# Shaping a minibinder for a Paenibacillus GTP pyrophosphokinase

How can a small protein grip a surface that mixes oily side chains with charged and polar ones? This site on a Paenibacillus GTP pyrophosphokinase sets leucines, isoleucines and a phenylalanine among arginines and amides. A partner must shield the first group from water while leaving the second able to form hydrogen bonds.

Target sequence, possibly a single domain: MATLEKAIKIAVLMHEGQTDKSGRPYILHPLRLMHKATISEDQRIVAVLHDIVENTSYTLNDLKFDGFSDDIISAIDHLTKRENEAYEDYIDRLGQNELAKQVKFLEINDNLRGSSLNSVIDLNSNHIQEYRMAAQRLLG

Starting binder: MSLREKYRSAVRKMESMSEEERFDELVRLFQEDPMLHNLVSIKFLGEEGDYAEQMRKFLRYAKRKHPEVYRKLAEYYGLN

Structure prediction before any mutation:
């Protein structure tokens, strides 16, 4: 059975060399989400792996091969927007999975907080409207 | 109360508020639950204008009217 430590190792390896808009290591974003995931170890695993399929060559089949549970794989699948999926449909699908929904709120919160180099108030309007619509559909 | 119940309650309460009343409420929400504050902020500050402009307006207001909380707000939003 895959552990949190294994998930962290995979996340670090797969995101290596990626940077955020500020030029900082991208891995810091999944790690922040993991640290904020306080409900369960499954939540921590999904948080640290939340965008690994979307942003790296790592696949859902790789999750299965590496021994992650069906619940974890399903949550990450729900968090991964599919090609040609309308954003609204993606949010509605994501909302069907409680673990994915929990991690999505952590992601939204992290993206709206400032960083030492960039203020959240400089986010482009497209990201904000997506977050507004997501919050409204998931909470409203 | 769940996050959903808190969000719905806050939104309902704030729909009838003036701009300054909403800003005061956003400060109170931040002190109670920063995630809830964040989600409610994008609802109201992204409603009719550039979110960045509205957030700056809110932060200027908070600095003037709620200086005791403003330091934590600035840290939260990465202004320090």
């Amino acid at each position: 059975m895959a552990t949190l430590e294994k998930a962290i190792k995979i996340a670090v390896l797969m995101h290596e060399g990626q940077t955020d808009k500020s030029g900082r290591p991208y891995i810091l974003h999944p790690l922040r989400l993991m640290h904020k995931a306080t409900i369960s170890e499954d939540q921590r695993i999904v948080a640290v792996l939340h965008d690994i399929v979307e942003n790296t060559s790592y696949t859902l089949n790789d999750l299965k091969f590496d021994g992650f549970s069906d619940d974890i794989i399903s949550a990450i699948d729900h968090l991964t927007k599919r090609e040609n999926e309308a954003y609204e449909d993606y949010i509605d699908r994501l909302g069907q999975n409680e673990l994915a929904k929990q991690v999505k709120f952590l992601e939204i919160n992290d993206n709206l907080r400032g960083s030492s180099l960039n203020s959240v108030i400089d986010l482009n309007s497209n990201h904000i409207q997506e977050y507004r619509m997501a919050a409204q559909r998931l909470l409203g | 109360m769940s996050l959903r119940e808190k969000y719905r309650s806050a939104v309902r309460k704030m729909e009838s508020m003036s701009e300054e009343e909403r800003f005061d409420e956003l400060v109170r929400l931040f002190q109670e639950d920063p995630m809830l504050h964040n989600l409610v902020s994008i609802k109201f500050l992204g409603e009719e204008g550039d979110y960045a402009e509205q957030m700056r307006k809110f932060l200027r207001y908070a600095k003037r009217k709620h200086p005791e909380v403003y330091r934590k707000l600035a840290e939260y939003y990465g202004l320090n």

Every structure and outcome here comes from computer modelling, not from an assay. Each mutant is built on the reference, the best design so far, and compared with it. The binder has 80 residues and carries all the substitutions; residues numbered above 100 belong to the target.

## The end of helix 3

What does Gly46Ser do?

Result: Predicted affinity decreases. The backbone of Gly46 hydrogen-bonds to the target's Gln129, whereas serine only grazes that region. Backbone bonds from Ile42 and Lys43 to Arg132 also disappear, suggesting that the helix sits differently. The reference stays.

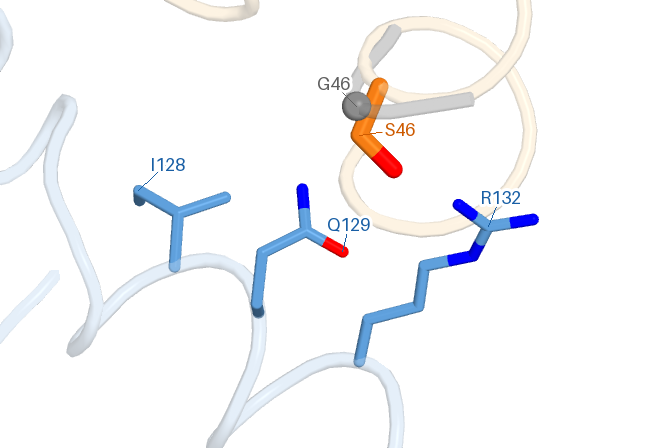
Gly46Ser beside Ile128, Gln129 and Arg132, with the old residue gray, the new one orange and target residues blue. These views use one predicted model apiece and draw its polar contacts as dashes; the description keeps to bonds found in a majority of the models.

## Helices 1 and 4

How does Tyr7Asn + Ala52Ile fare?

Result: The mutant is far less likely to bind, by the model, and is discarded. Tyr7 rests against the target's Leu139, while Ala52 just brushes Ile121. The mutant cannot be placed reliably, and this pair alone cannot show which substitution is responsible.

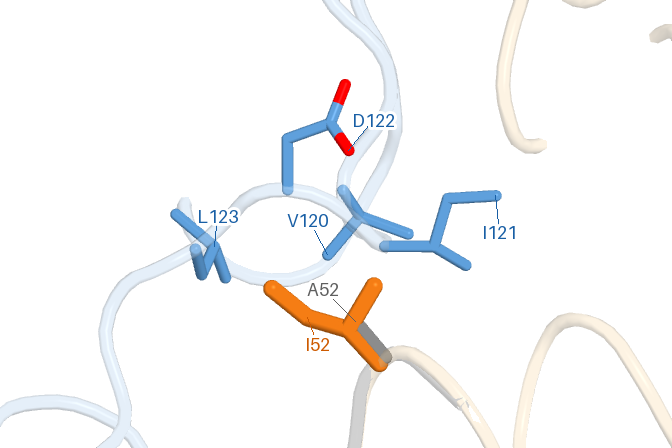
Ala52Ile overlaid on the reference pose, near Val120, Ile121, Asp122 and Leu123.

What happens with Met55Lys in helix 4?

Result: The modelled interface improves. Methionine hardly reaches Ile121, but lysine donates a hydrogen bond to the backbone of Leu112, a plausible source of the gain. Asn38 also bonds to Asn109, and Tyr76 and Tyr77 shift their contacts toward Arg113. This mutant becomes the reference.

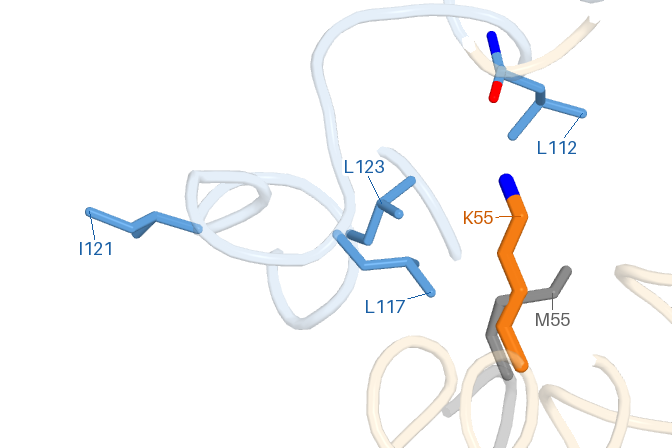
Met55Lys with Leu112, Leu117, Ile121 and Leu123.

What about Tyr7Asn alone?

Result: Predicted affinity decreases sharply, so Tyr7 stays. Again no dependable complex emerges, this time from one substitution. A short, polar amide probably cannot replace the aromatic ring as a cover for Leu139.

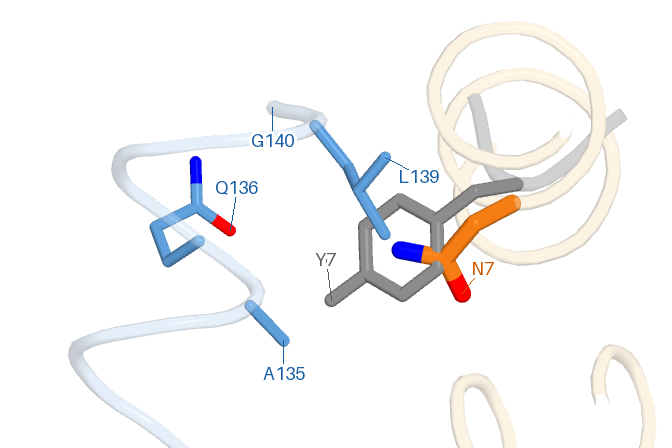
Tyr7Asn overlaid on the reference pose, near Ala135, Gln136, Leu139 and Gly140.

## Helices 1 and 3

What follows from Pro34Phe + Glu47Gly, at opposite ends of helix 3?

Result: The modelled interface deteriorates severely, and both are dropped. Pro34 and Glu47 only skim Asn109 and Arg132, respectively, which does not explain why the mutant finds no settled position. Removing proline and adding glycine both loosen a backbone, so helix shape may be involved.

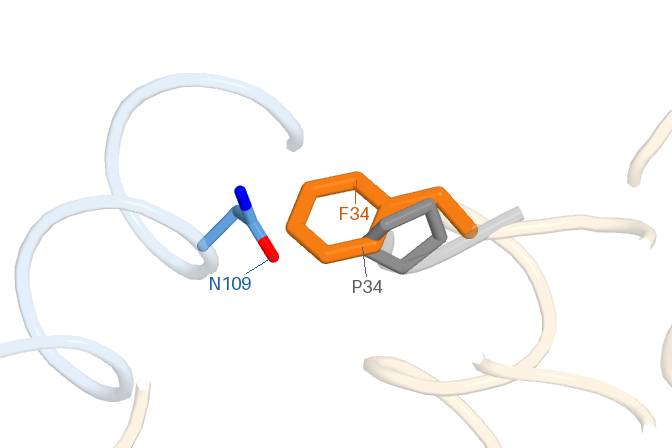
Pro34Phe overlaid on the reference pose, near Asn109.

How does Tyr7Trp + Lys13Leu + Lys43Tyr compare?

Result: Predicted affinity increases, and all three enter the reference. Tryptophan's larger ring keeps the Leu139 contact and extends to Gln136 and Gly140. Tyr43 retains the backbone bond to Arg132, adds contact with Gln136 and removes a positive charge near that arginine. Position 13 has no lasting target contact either way. The rings are plausible contributors, but neither is tested alone.

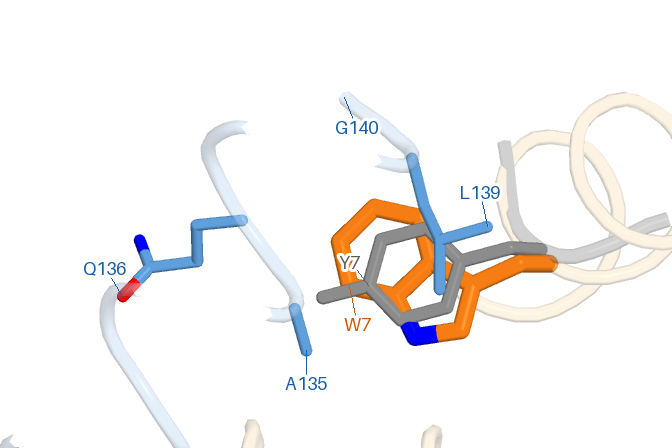
Tyr7Trp with Ala135, Gln136, Leu139 and Gly140.

## The charges on helix 4

What does the charge reversal Lys55Glu do?

Result: The binder is less likely to bind, by the model, so lysine stays. Glutamate forms a salt bridge with Arg113 but cannot donate lysine's hydrogen bond to the Leu112 backbone. Asn38 and Tyr77 gain bonds to Arg113, while Tyr76 loses its own and Ile42 leaves Ile128. A new salt bridge need not repay the rearrangement that comes with it.

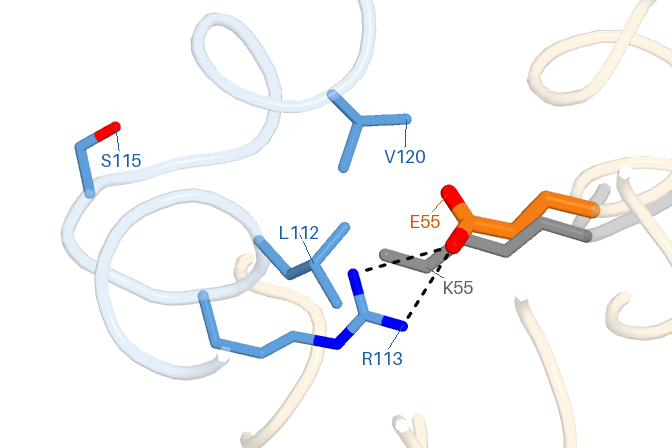
Lys55Glu with Leu112, Arg113, Ser115 and Val120.

And the charge reversal Arg60Glu?

Result: Predicted affinity is essentially unchanged, and the reference stands. Neither side chain keeps in touch with the target, which probably explains the indifference to charge.

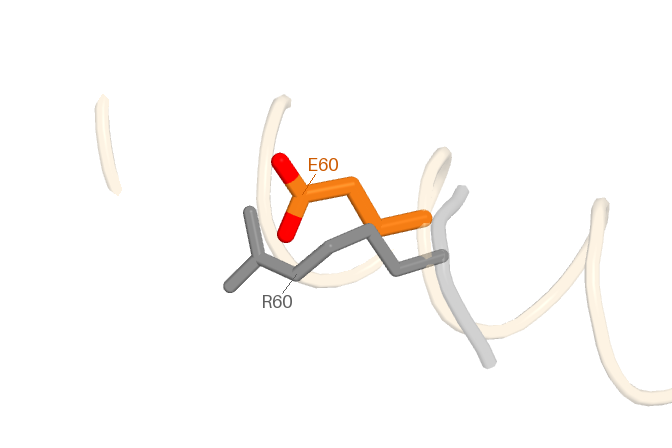
Arg60Glu, with no target residue near enough to draw.

## The face of helix 3

What comes of Ser41Ala + Gly46Ala?

Result: The modelled interface holds about level, and neither is adopted. Position 41 stays clear of the target. Like serine earlier, Ala46 gives up the Gln129 bond, but here the backbone bonds to Arg132 survive. The Gln129 bond therefore seems dispensable, although Ser41Ala could mask a small cost.

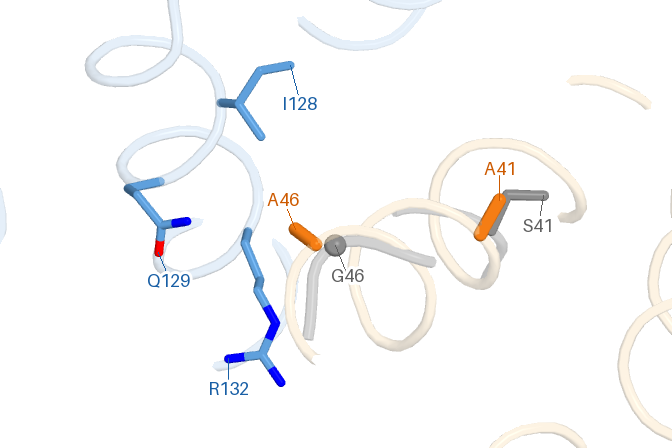
Gly46Ala and Ser41Ala, with Ile128, Gln129 and Arg132.

How does Leu39Phe + Ile42Val fare?

Result: This mutant is more likely to bind, by the model, and becomes the reference. Leu39 touches Leu139, whereas phenylalanine spans Phe105, Ile108, Ala135 and Leu139. The smaller Val42 keeps Leu112 and Arg132 but releases Ile128 and Tyr131. Hydrogen bonds from Lys55 to Leu112 and from Tyr76 to Asn109 are lost, so better filling of the hydrophobic patch may outweigh them.

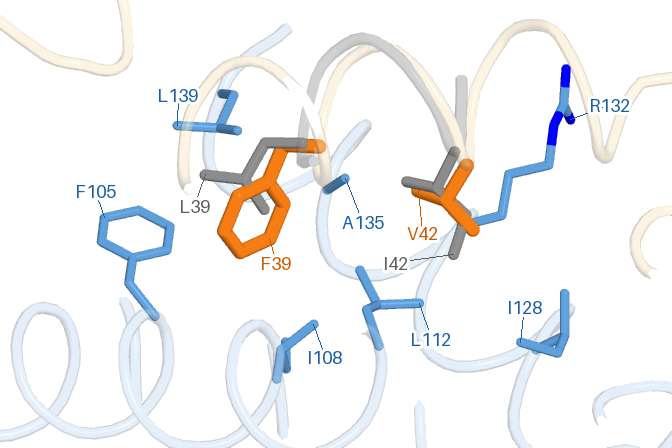
Ile42Val and Leu39Phe among Phe105, Ile108, Leu112, Ile128, Arg132, Ala135 and Leu139.

## Across helices 1, 3 and 4

What is the effect of Trp7Tyr + Pro34Leu + Arg56Tyr?

Result: Predicted affinity decreases steeply, and the reference is kept. Tyr7 holds Leu139 but loses Gln136 and Gly140. Leu34, like proline, scarcely meets Asn109, and Tyr56 loses arginine's faint contact with Ile121. Elsewhere, Arg4 lets go of Gly140, and Tyr76 and Tyr77 lose contacts with Arg113. The smaller ring may contribute, but the three effects cannot be separated.

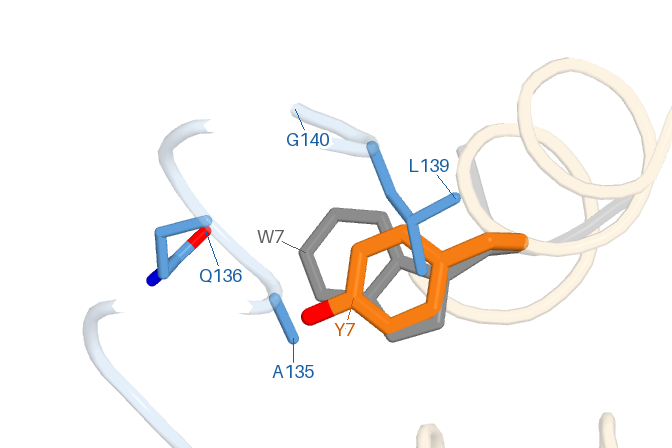
Trp7Tyr with Ala135, Gln136, Leu139 and Gly140.

What does Met35Gln + Val42Ile + Tyr43His do to helix 3?

Result: The modelled interface deteriorates, and none is retained. Met35 lies against Phe105, Leu106 and Asn109; polar glutamine keeps only Asn109. His43 preserves the backbone bond to Arg132 but loses tyrosine's packing against Arg132 and Gln136. Ile42 adds Tyr131 and a backbone bond to Arg132, apparently too little to offset the uncovered surface.

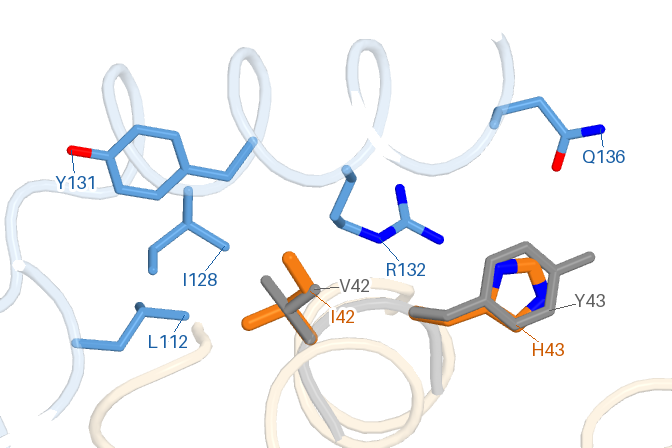
Val42Ile and Tyr43His with Leu112, Ile128, Tyr131, Arg132 and Gln136.

What about Phe39Met + Val42Leu + Arg56Glu?

Result: Binding becomes less likely, by the model, so the reference stands. Met39 keeps Ile108 and Leu139 and adds Asn109, but leaves Phe105 and Ala135. Leu42 gains Tyr131 and a backbone bond to Arg132, while Glu56 has no persistent target contact. A flexible chain may fill the patch less well than a ring, though the other substitutions could share the cost.

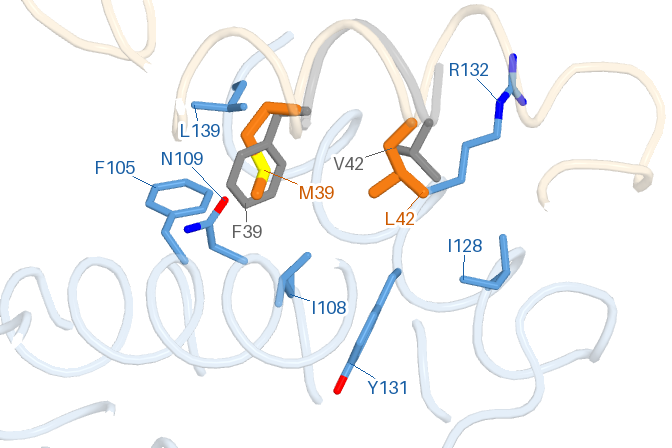
Phe39Met and Val42Leu among Phe105, Ile108, Asn109, Ile128, Tyr131, Arg132 and Leu139.

## Helix 3 and its neighbours

How does Glu47Asn + Arg56Leu compare?

Result: A large decrease in predicted affinity rules this pair out. Asn47 loses glutamate's light touch on Arg132, and Leu56 grazes Val120 instead of Ile121. More changes elsewhere: Asn38 leaves Leu112, Tyr51 moves from Ile128 to Arg132, and the backbone bond to Arg132 passes from Tyr43 to Gly46. The binder seems to shift, though the substituted residues' weak contacts do not show why.

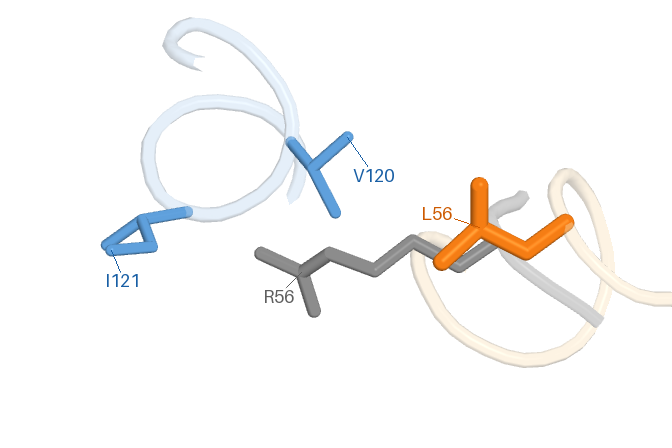
Arg56Leu near Val120 and Ile121.

What happens with Val42Gln + Gly49Leu?

Result: The mutant is much less likely to bind, by the model, and is set aside. It has no reliable bound arrangement to inspect. Glutamine brings a polar group to where valine meets Leu112 and Arg132, and leucine may strain the loop at Gly49, near Gln129. Either could be responsible.

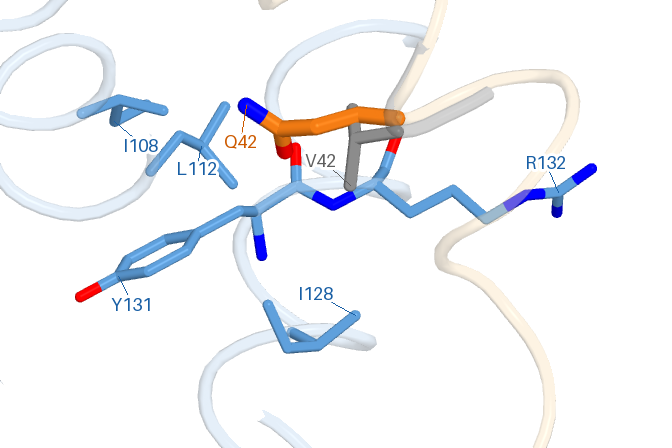
Val42Gln overlaid on the reference pose, among Ile108, Leu112, Ile128, Tyr131 and Arg132.

What does Val42Ile + Arg71Glu do?

Result: Predicted affinity decreases, and both are left out. Isoleucine keeps valine's partners and adds Ile128, Tyr131 and a backbone bond to Arg132. Position 71, in helix 5, is away from the target in both designs. These contacts do not explain the loss; crowding beside Phe39 or an indirect effect of the charge reversal is possible.

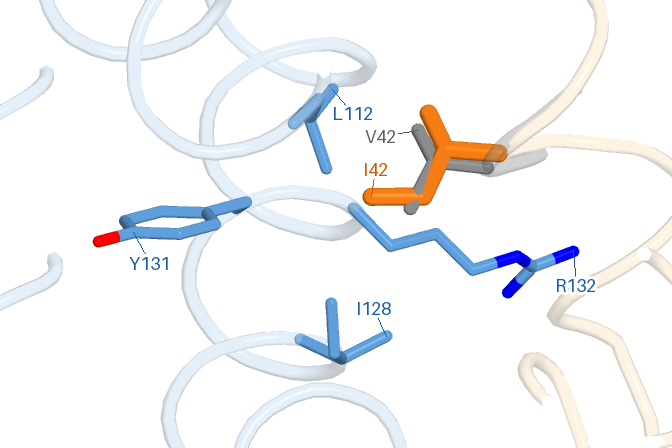
Val42Ile with Leu112, Ile128, Tyr131 and Arg132.

What follows from Glu47Gln + Arg56Ala?

Result: The modelled interface deteriorates, leaving the reference in place. Gln47 lies closer against Arg132 but lacks glutamate's negative charge, and Ala56 loses the faint Ile121 contact. Weaker attraction to Arg132 is a possible cause, though this pair cannot isolate it.

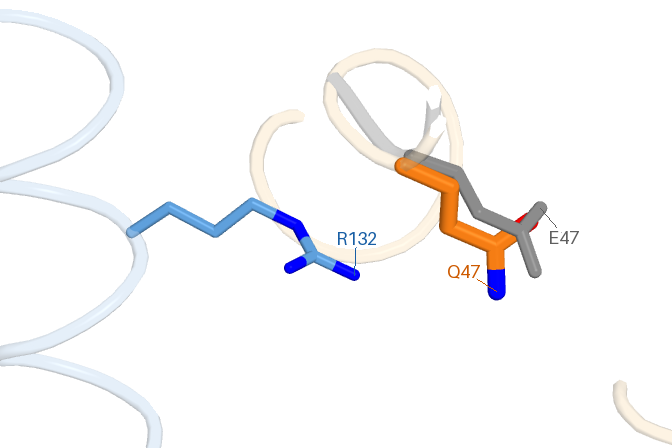
Glu47Gln beside Arg132.

## What the target wants from a binder

The best design overall carries Tyr7Trp + Lys13Leu + Leu39Phe + Ile42Val + Lys43Tyr + Met55Lys. Its interface is confidently modelled, and its predicted affinity is far above that of the starting binder.

Final binder: MSLREKWRSAVRLMESMSEEERFDELVRLFQEDPMLHNFVSVYFLGEEGDYAEQKRKFLRYAKRKHPEVYRKLAEYYGLN

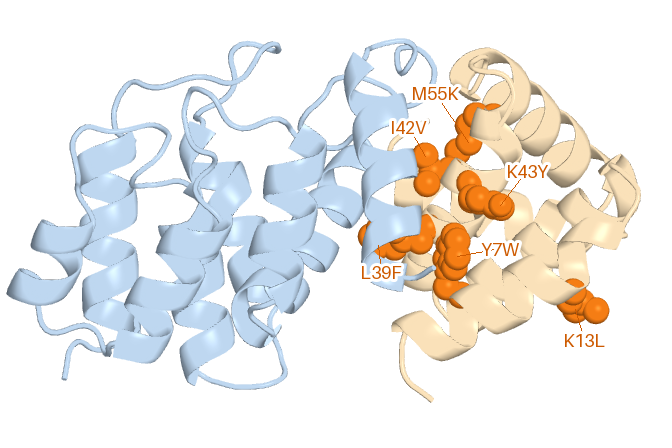
The final complex, with the target pale blue, the binder pale orange and side chains that differ from the start as orange spheres.

The predictions favor broad hydrophobic cover of the target's Phe105, Ile108 and Leu139, supplied by the binder's Leu3, Trp7, Met35 and Phe39. Positions 7 and 39 suit large aromatic rings. Beside them, the favored design has a small nonpolar Val42 against Leu112 and an aromatic Tyr43 over Arg132 and Gln136.

Around this core, Arg4 bonds to the target backbone at Leu139 and Gly140, Asn38 bonds to Asn109, Tyr51 covers Leu123 and Ile128, and Tyr76 and Tyr77 flank Arg113. These positions are never varied. At position 55 the model prefers lysine to methionine or glutamate, although its hydrogen bond is absent from the final complex.

The predictions argue most directly against asparagine at 7, serine at 46 and glutamate at 55. From combined substitutions only, they also suggest keeping Pro34, Glu47 and Arg56, and avoiding polar side chains at 35 and 42 or anything larger than valine at 42 once Phe39 is present.